# Editing a nanobody against a Geobacteraceae DNA-binding protein

How can one binder cover a surface that is both oily and charged? This largely helical site on a DNA-binding protein from Geobacteraceae sets leucine, isoleucine and methionine beside many acidic side chains and a few basic ones. Burying hydrocarbon is generally favorable, but burying a charge is costly unless a partner replaces the lost water.

Target: MKPETVEWVDKADADLDTAKREVAIVESPNYDAVCFHSQQCAEKYLKAVMVEDGLRVPRIHDLEALLNLLTSQHPELQKVIHLARILSAMAVEVRYPGMTADEDDAEESVRAAVAIREVVRVVFGC

Starting nanobody: DVQLQESGGGLVQAGGSLRLSCAASGSLGVVISRGWWRQAPGKEREFVARISYDSIIKLADSVKGRFTISIDSAENTLALQMNRLKPEDTAVYYCFARAARRYWGQGTQVTVSS

Computed backbone of the complex, before any changes:
């Protein structure tokens, strides 16, 4: 991997680590933050693929839009489009008052982010 | 607006079985999880069972080994198989879906006589 790609992966892993710590908190966990950082992990992994491919990294947060830019070159990423939609639905909805994530939402977001990461790691030949 | 509809409730003797089903009136979009909650008279609604988008199942301790949650692929409906029913299982059972929003069914009565 290129040095810049490693930097994106490290930041993505830091987001996932934050989500995993927060979801495990016993008193007053912030499940909205868990969903947010899970989405950020996935976003940064997809942007890491763009960097490794020599593509410009767009200033967008839409995981499906990022995947649409990558799937022709990396057809294995087709199978994570469903996971990207799940993360997007939860991360977008928690930005609005009255739409609060619960523990199940948070746990499911972390699993979706982990699953996307594992597919992207295969793309990198890890 | 999409609505969830339960069916299969009723009266059964202790030790008996019931199968609940839940259908949606239209598309829910991206579905994160589906499940069942119940509410006994004078009590708060409590969790029973959930199946997530990745097929991970969570069951309340009180129903483990007796209840099974599944997706019926032929009907594309959520199901709850309830075996070895106890009087404590008497409640209104609500179908639940987590998508972009949270959807609740109207509920179906399950009554277990001793």
């Amino acid at each position: 991997m290129k040095p810049e790609t490693v930097e994106w992966v490290d930041k993505a892993d830091a987001d996932l680590d934050t989500a995993k710590r927060e979801v495990a908190i016993v008193e007053s966990p912030n499940y909205d933050a868990v969903c947010f950082h899970s989405q950020q992990c996935a976003e940064k992994y997809l942007k890491a693929v763009m960097v490794e491919d020599g593509l410009r990294v767009p200033r967008i947060h839409d995981l499906e839009a990022l995947l649409n830019l990558l799937t022709s070159q990396h057809p294995e990423l087709q199978k994570v489009i469903h996971l990207a939609r799940i993360l997007s639905a939860m991360a977008v909805e928690v930005r609005y008052p009255g739409m609060t994530a619960d523990e199940d939402d948070a746990e499911e977001s972390v699993r979706a982010a982990v699953a996307i990461r594992e597919v992207v790691r295969v793309v990198f030949g890890c | 607006d999409v609505q969830l509809q339960e069916s299969g409730g009723g009266l059964v003797q202790a030790g008996g079985s019931l199968r609940l089903s839940c259908a949606a009136s239209g598309s829910l979009g991206v579905v994160i999880s589906r499940g069942w909650w119940r509410q006994a008279p004078g009590k708060e609604r409590e969790f029973v069972a959930r199946i997530s988008y990745d097929s991970i199942i969570k069951l309340a301790d009180s129903v483990k080994g007796r209840f099974t949650i599944s997706i019926d692929s032929a009907e594309n409906t959520l199901a709850l198989q309830m075996n070895r029913l106890k009087p404590e299982d008497t409640a209104v059972y609500y179908c639940f879906a987590r998508a972009a929003r949270r959807y609740w069914g109207q509920g179906t009565q399950v009554t277990v006589s001793s």

All structures and binding outcomes here are computed predictions, not measurements. Numbering is sequential along each chain, without an antibody scheme. Each trial edits the binder and is compared with the parent sequence, the best design so far.

## Trial 1: Y53K

Does Y53K enhance predicted binding?

Result: No, it greatly reduces it. In the binder's CDR2 loop, Y53 rests against target L83, I86 and E108 and hydrogen-bonds to the backbone of E108 and A112. The variant cannot be placed reliably. Lysine probably suits this largely oily patch poorly.

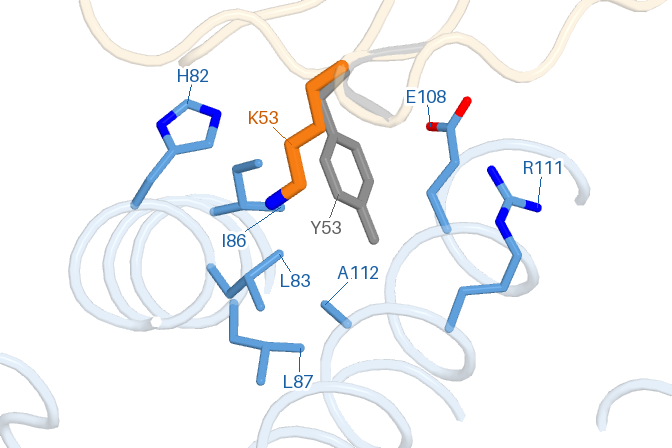
Y53K laid onto the parent's pose, with the old side chain gray, the new orange, and target residues including L83, I86 and E108 blue. Throughout, dashed lines are the polar contacts of just the one model drawn; only those that persist from model to model count as bonds in the text.

## Trial 2: Y53V and I56G

How is predicted binding affected by Y53V with I56G?

Result: Very negatively. Valine removes the binder's ring from target L83 and I86, while glycine removes the CDR2 side chain lying against target R111. No dependable pose emerges, and either loss could be responsible.

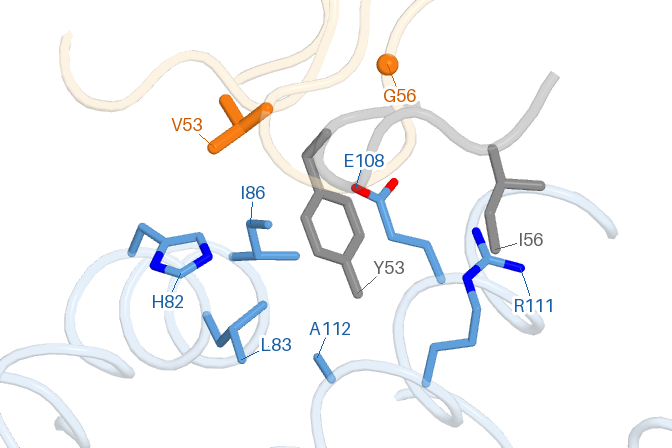
Y53V and I56G near target L83, I86 and R111.

## Trial 3: R50I

Is R50I expected to make a better, worse or equivalent binder?

Result: A much worse one. Binder R50, in CDR2, forms salt bridges with target D104 and E108, despite lying near the like-charged R111. Isoleucine cannot pair with acids, which may explain why the variant's placement is uncertain.

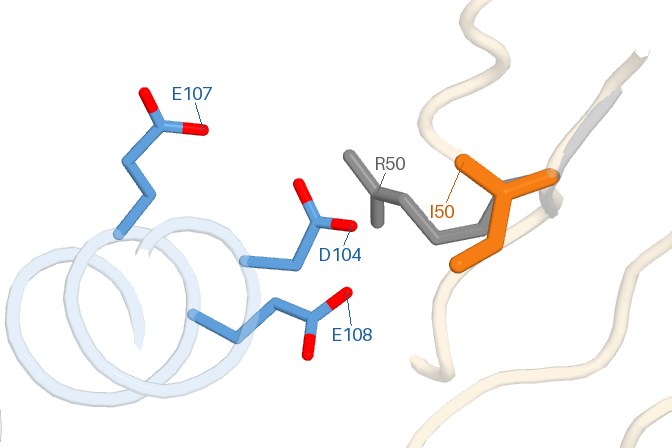
R50I laid onto the parent's pose, near target D104, E107 and E108.

## Trial 4: Y53W and I56E

A colleague expects Y53W with I56E to bind more poorly. Does the prediction agree?

Result: Yes, modeled binding weakens. Binder W53 still meets target L83 and I86, and binder E56 gains a salt bridge to target R111. However, binder S52 trades its hydrogen bond with target R111 for one with E108, and binder K58 loses its bridge to target D104. The larger ring or new charge may unsettle its neighbors.

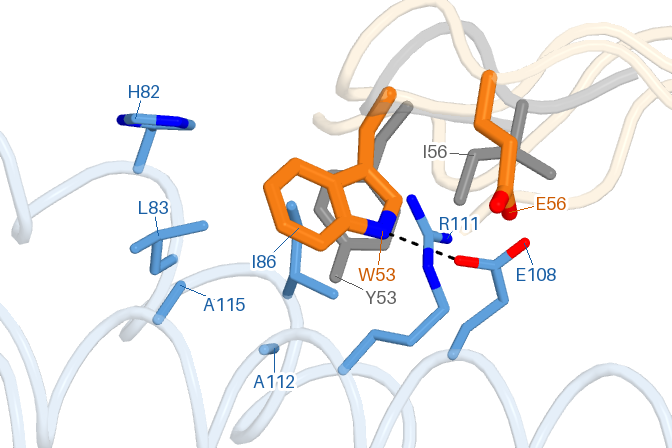
Y53W and I56E near target L83, I86, E108 and R111.

## Trial 5: R50Q

What is the verdict on R50Q: tighter, looser or the same predicted binding?

Result: Far looser, with no trustworthy pose. Glutamine is polar but cannot form salt bridges with target D104 and E108. Together with R50I, this suggests that the position needs arginine's charge or reach.

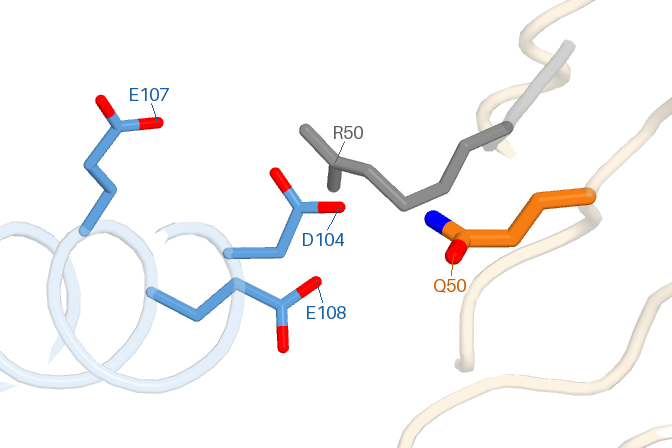
R50Q near target D104, E107 and E108.

## Trial 6: I32M and Y53S

Is modeled binding enhanced by I32M with Y53S?

Result: No, it is diminished. In CDR1, binder I32 touches target I86, M90 and E108, whereas methionine touches A89 and M90. Binder S53 hydrogen-bonds to target E108 but lacks the ring's packing. Both edits give up contact with target I86, a plausible cost.

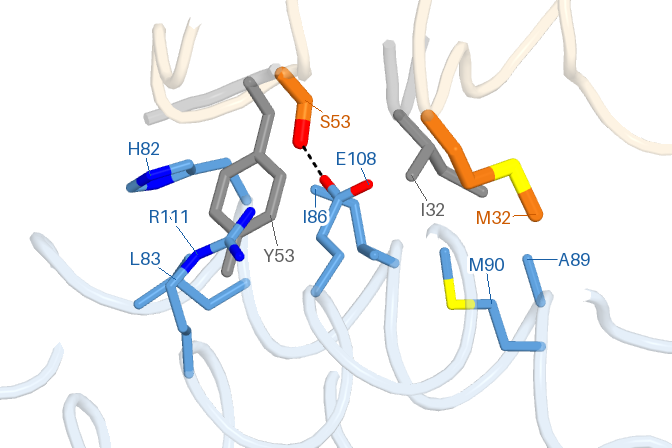
I32M and Y53S near target I86, A89, M90 and E108.

## Trial 7: Y53F and A100R

Does Y53F with A100R enhance predicted binding?

Result: Yes, and both edits enter the parent sequence. Binder F53 gives up tyrosine's hydrogen bonds but nestles against target L83, I86, E108 and A112, while binder S52 gains a hydrogen bond to target E108. In CDR3, binder R100 only grazes target A89 and E93, much as alanine grazes E93. The contacts point toward the more hydrophobic ring, but neither edit is tested alone.

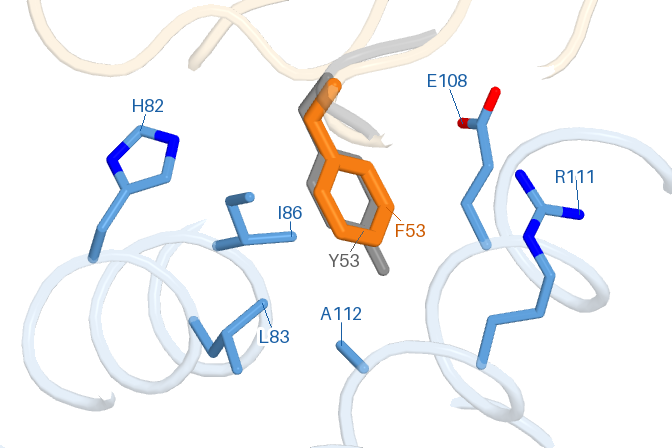
Y53F near target L83, I86, E108 and A112.

## Trial 8: I32K and S33G

How do I32K and S33G affect modeled binding?

Result: Negatively, by a wide margin, and the pose is uncertain. Lysine brings charge to where binder I32 meets the target's oily I86 and M90. That seems costlier than losing binder S33's faint contact with target E108, though glycine could also loosen CDR1.

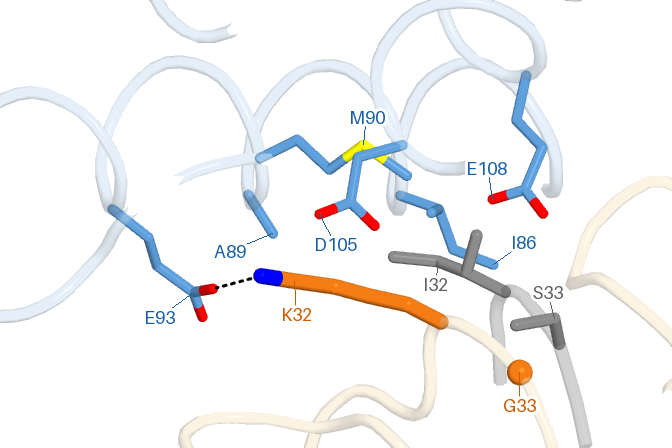
I32K and S33G near target I86, M90 and E108.

## Trial 9: S52T and R100Y

Do S52T and R100Y give a better, worse or equivalent predicted binder?

Result: A far worse one. Binder S52 hydrogen-bonds to target E108 and R111, where threonine's extra methyl might crowd it. Tyrosine at binder position 100 removes a positive charge near target E93. Without a reliable pose, the cause stays unresolved.

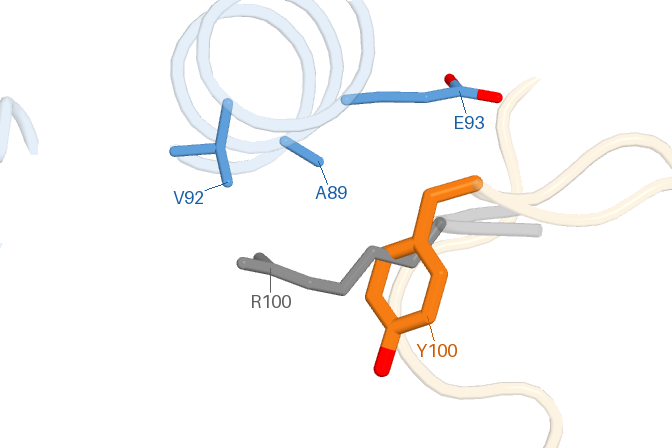
R100Y near target A89, V92 and E93.

## Trial 10: S52Y

Is a colleague justified in expecting S52Y to weaken binding?

Result: Yes, predicted binding falls sharply. Where serine bonds to target E108 and R111, tyrosine lies against M90, D104, D105 and E108 and hydrogen-bonds to D105. The binder shifts: its R50 gains bridges to target D102 and D105, but its V30 and I32 leave target I86. The new contacts apparently cannot repay that displacement.

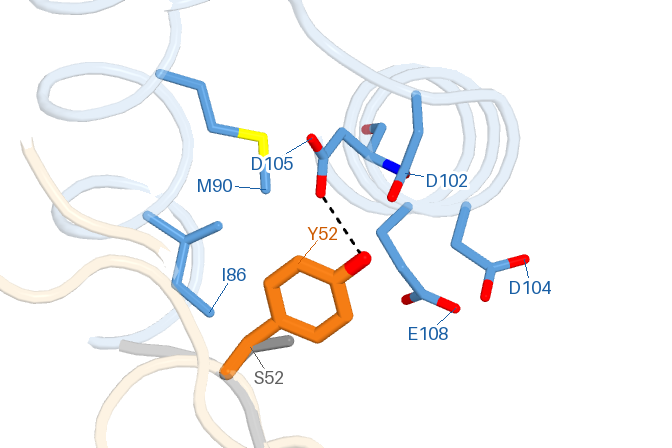
S52Y with the old binder laid onto the new pose, near target M90, D104, D105 and E108.

## Trial 11: F53I and R101E

With F53I and R101E, is computed binding tighter, looser or the same?

Result: Much looser, with no convincing placement. Isoleucine is oily but may not reproduce the flat ring's fit against target L83, I86 and A112. In CDR3, R101E puts an acid where the binder brushes target E93, inviting repulsion. Either could contribute.

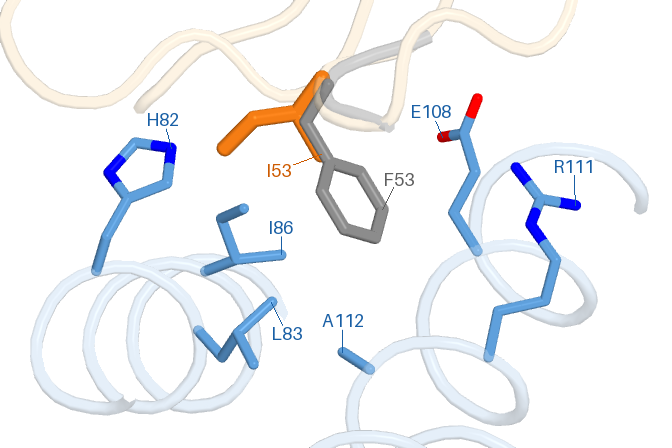
F53I laid onto the parent's pose, near target L83, I86 and A112.

## Trial 12: S33R

Is predicted binding enhanced by S33R?

Result: Yes, and S33R joins the parent sequence. Serine at this CDR1 position scarcely reaches target E108. Arginine forms salt bridges with target D102, D104, D105 and E108 and lies along D104 and E108. This lone edit earns the credit, probably because its long side chain delivers positive charge into the acidic cluster.

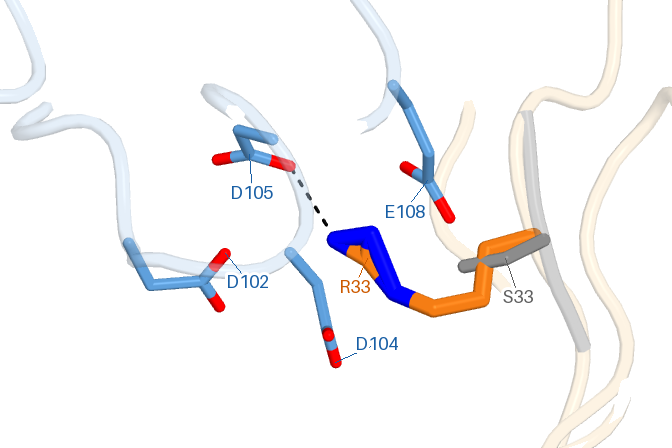
S33R near target D102, D104, D105 and E108.

## Trial 13: F53Q

Does F53Q strengthen modeled binding?

Result: No, it weakens it greatly. Glutamine hydrogen-bonds to target H82 and still touches I86, but abandons L83, E108 and A112. Binder V30, I32 and S52 also lose contacts. A flexible amide seems a poor substitute for the ring.

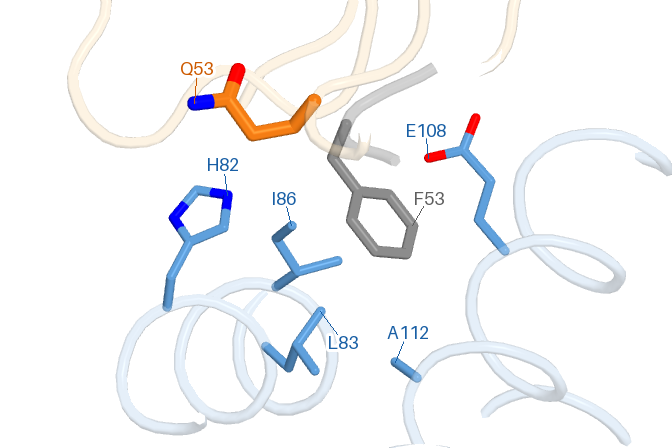
F53Q near target H82, L83, I86 and A112.

## Trial 14: S52G

How is predicted binding affected by S52G?

Result: Very negatively. Glycine loses serine's hydrogen bond and close fit with target E108, and binder K58 loses its bridge to target D104. Alongside the threonine and tyrosine variants, this suggests a need for a hydroxyl on a very small side chain.

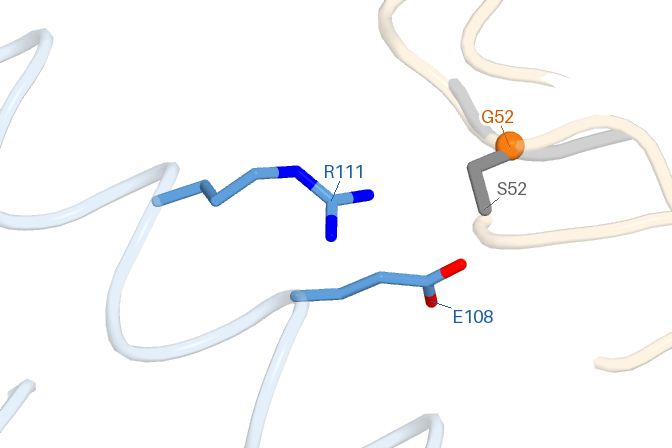
S52G near target E108 and R111.

## Trial 15: D54Y

Is D54Y predicted to be a better, worse or equivalent binder?

Result: Much worse. In CDR2, binder D54 forms a salt bridge with target R111. Tyrosine instead leans on target L83, while binder I32 and R33 lose packing against target E108. The added oily contact apparently cannot replace the charge pair.

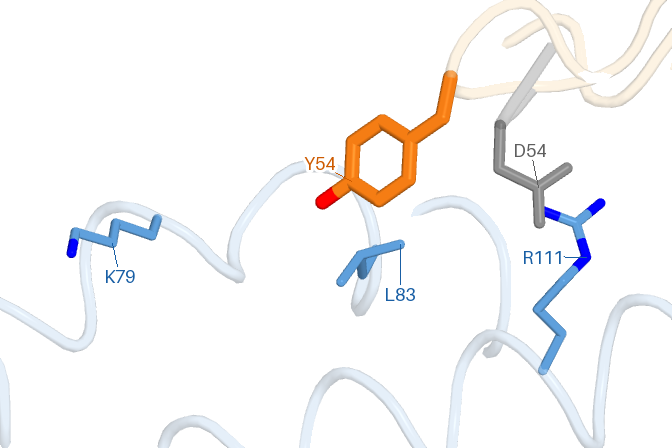
D54Y near target K79, L83 and R111.

## Trial 16: D54S and R100K

A colleague suspects that D54S with R100K binds more poorly. Is that the prediction?

Result: Yes, by a large margin. Binder S54 loses the bridge to target R111 and finds no lasting partner. Binder R100 rests on target A89 in this parent, whereas lysine merely skims E93. The lost bridge is the likelier cause, given D54Y, but the edits are not separated.

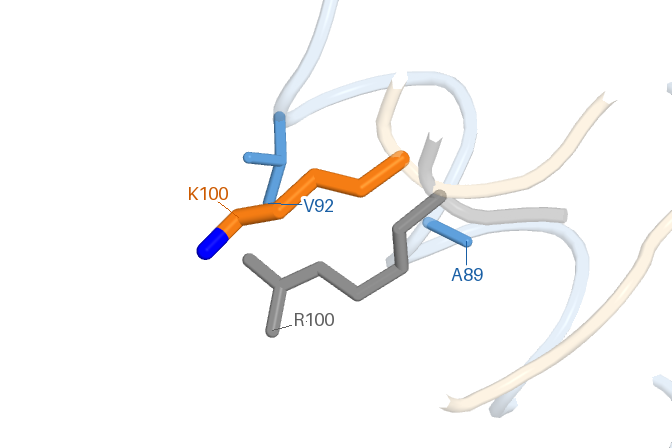
R100K near target A89 and V92.

## The final design

The best design comes from trial 12 and carries S33R, Y53F and A100R. It is predicted to bind far better than the starting nanobody, with a confidently modeled interface.

Final sequence: DVQLQESGGGLVQAGGSLRLSCAASGSLGVVIRRGWWRQAPGKEREFVARISFDSIIKLADSVKGRFTISIDSAENTLALQMNRLKPEDTAVYYCFARARRRYWGQGTQVTVSS

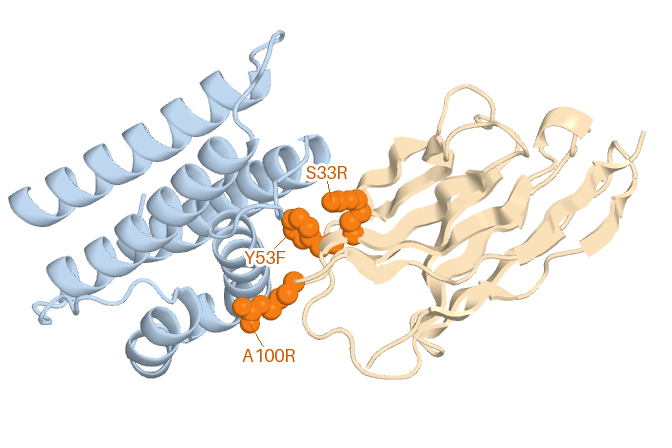
The final complex, with the target pale blue, the binder pale orange, and side chains that differ from the start as orange spheres.

## What this target wants from a binder

On the target's oily patch of L83, I86, M90 and A112, the predictions favor phenylalanine at binder position 53, supported by the aliphatic V30 and I32.

Across the target's acidic D102, D104, D105, E107 and E108, they favor long, positive side chains. The evidence is strongest for binder R33 and R50. Binder K58, R98 and R102 also form salt bridges but go untested, and R100's own contribution is uncertain.

Between these regions, they favor the binder's small S52 bonding to target E108, and its acidic D54 and aliphatic I56 meeting target R111.

The predictions argue against charged or flexible polar groups on the oily patch, neutral replacements for binder R50 or D54, and resizing S52. A new contact should always be weighed against those it displaces.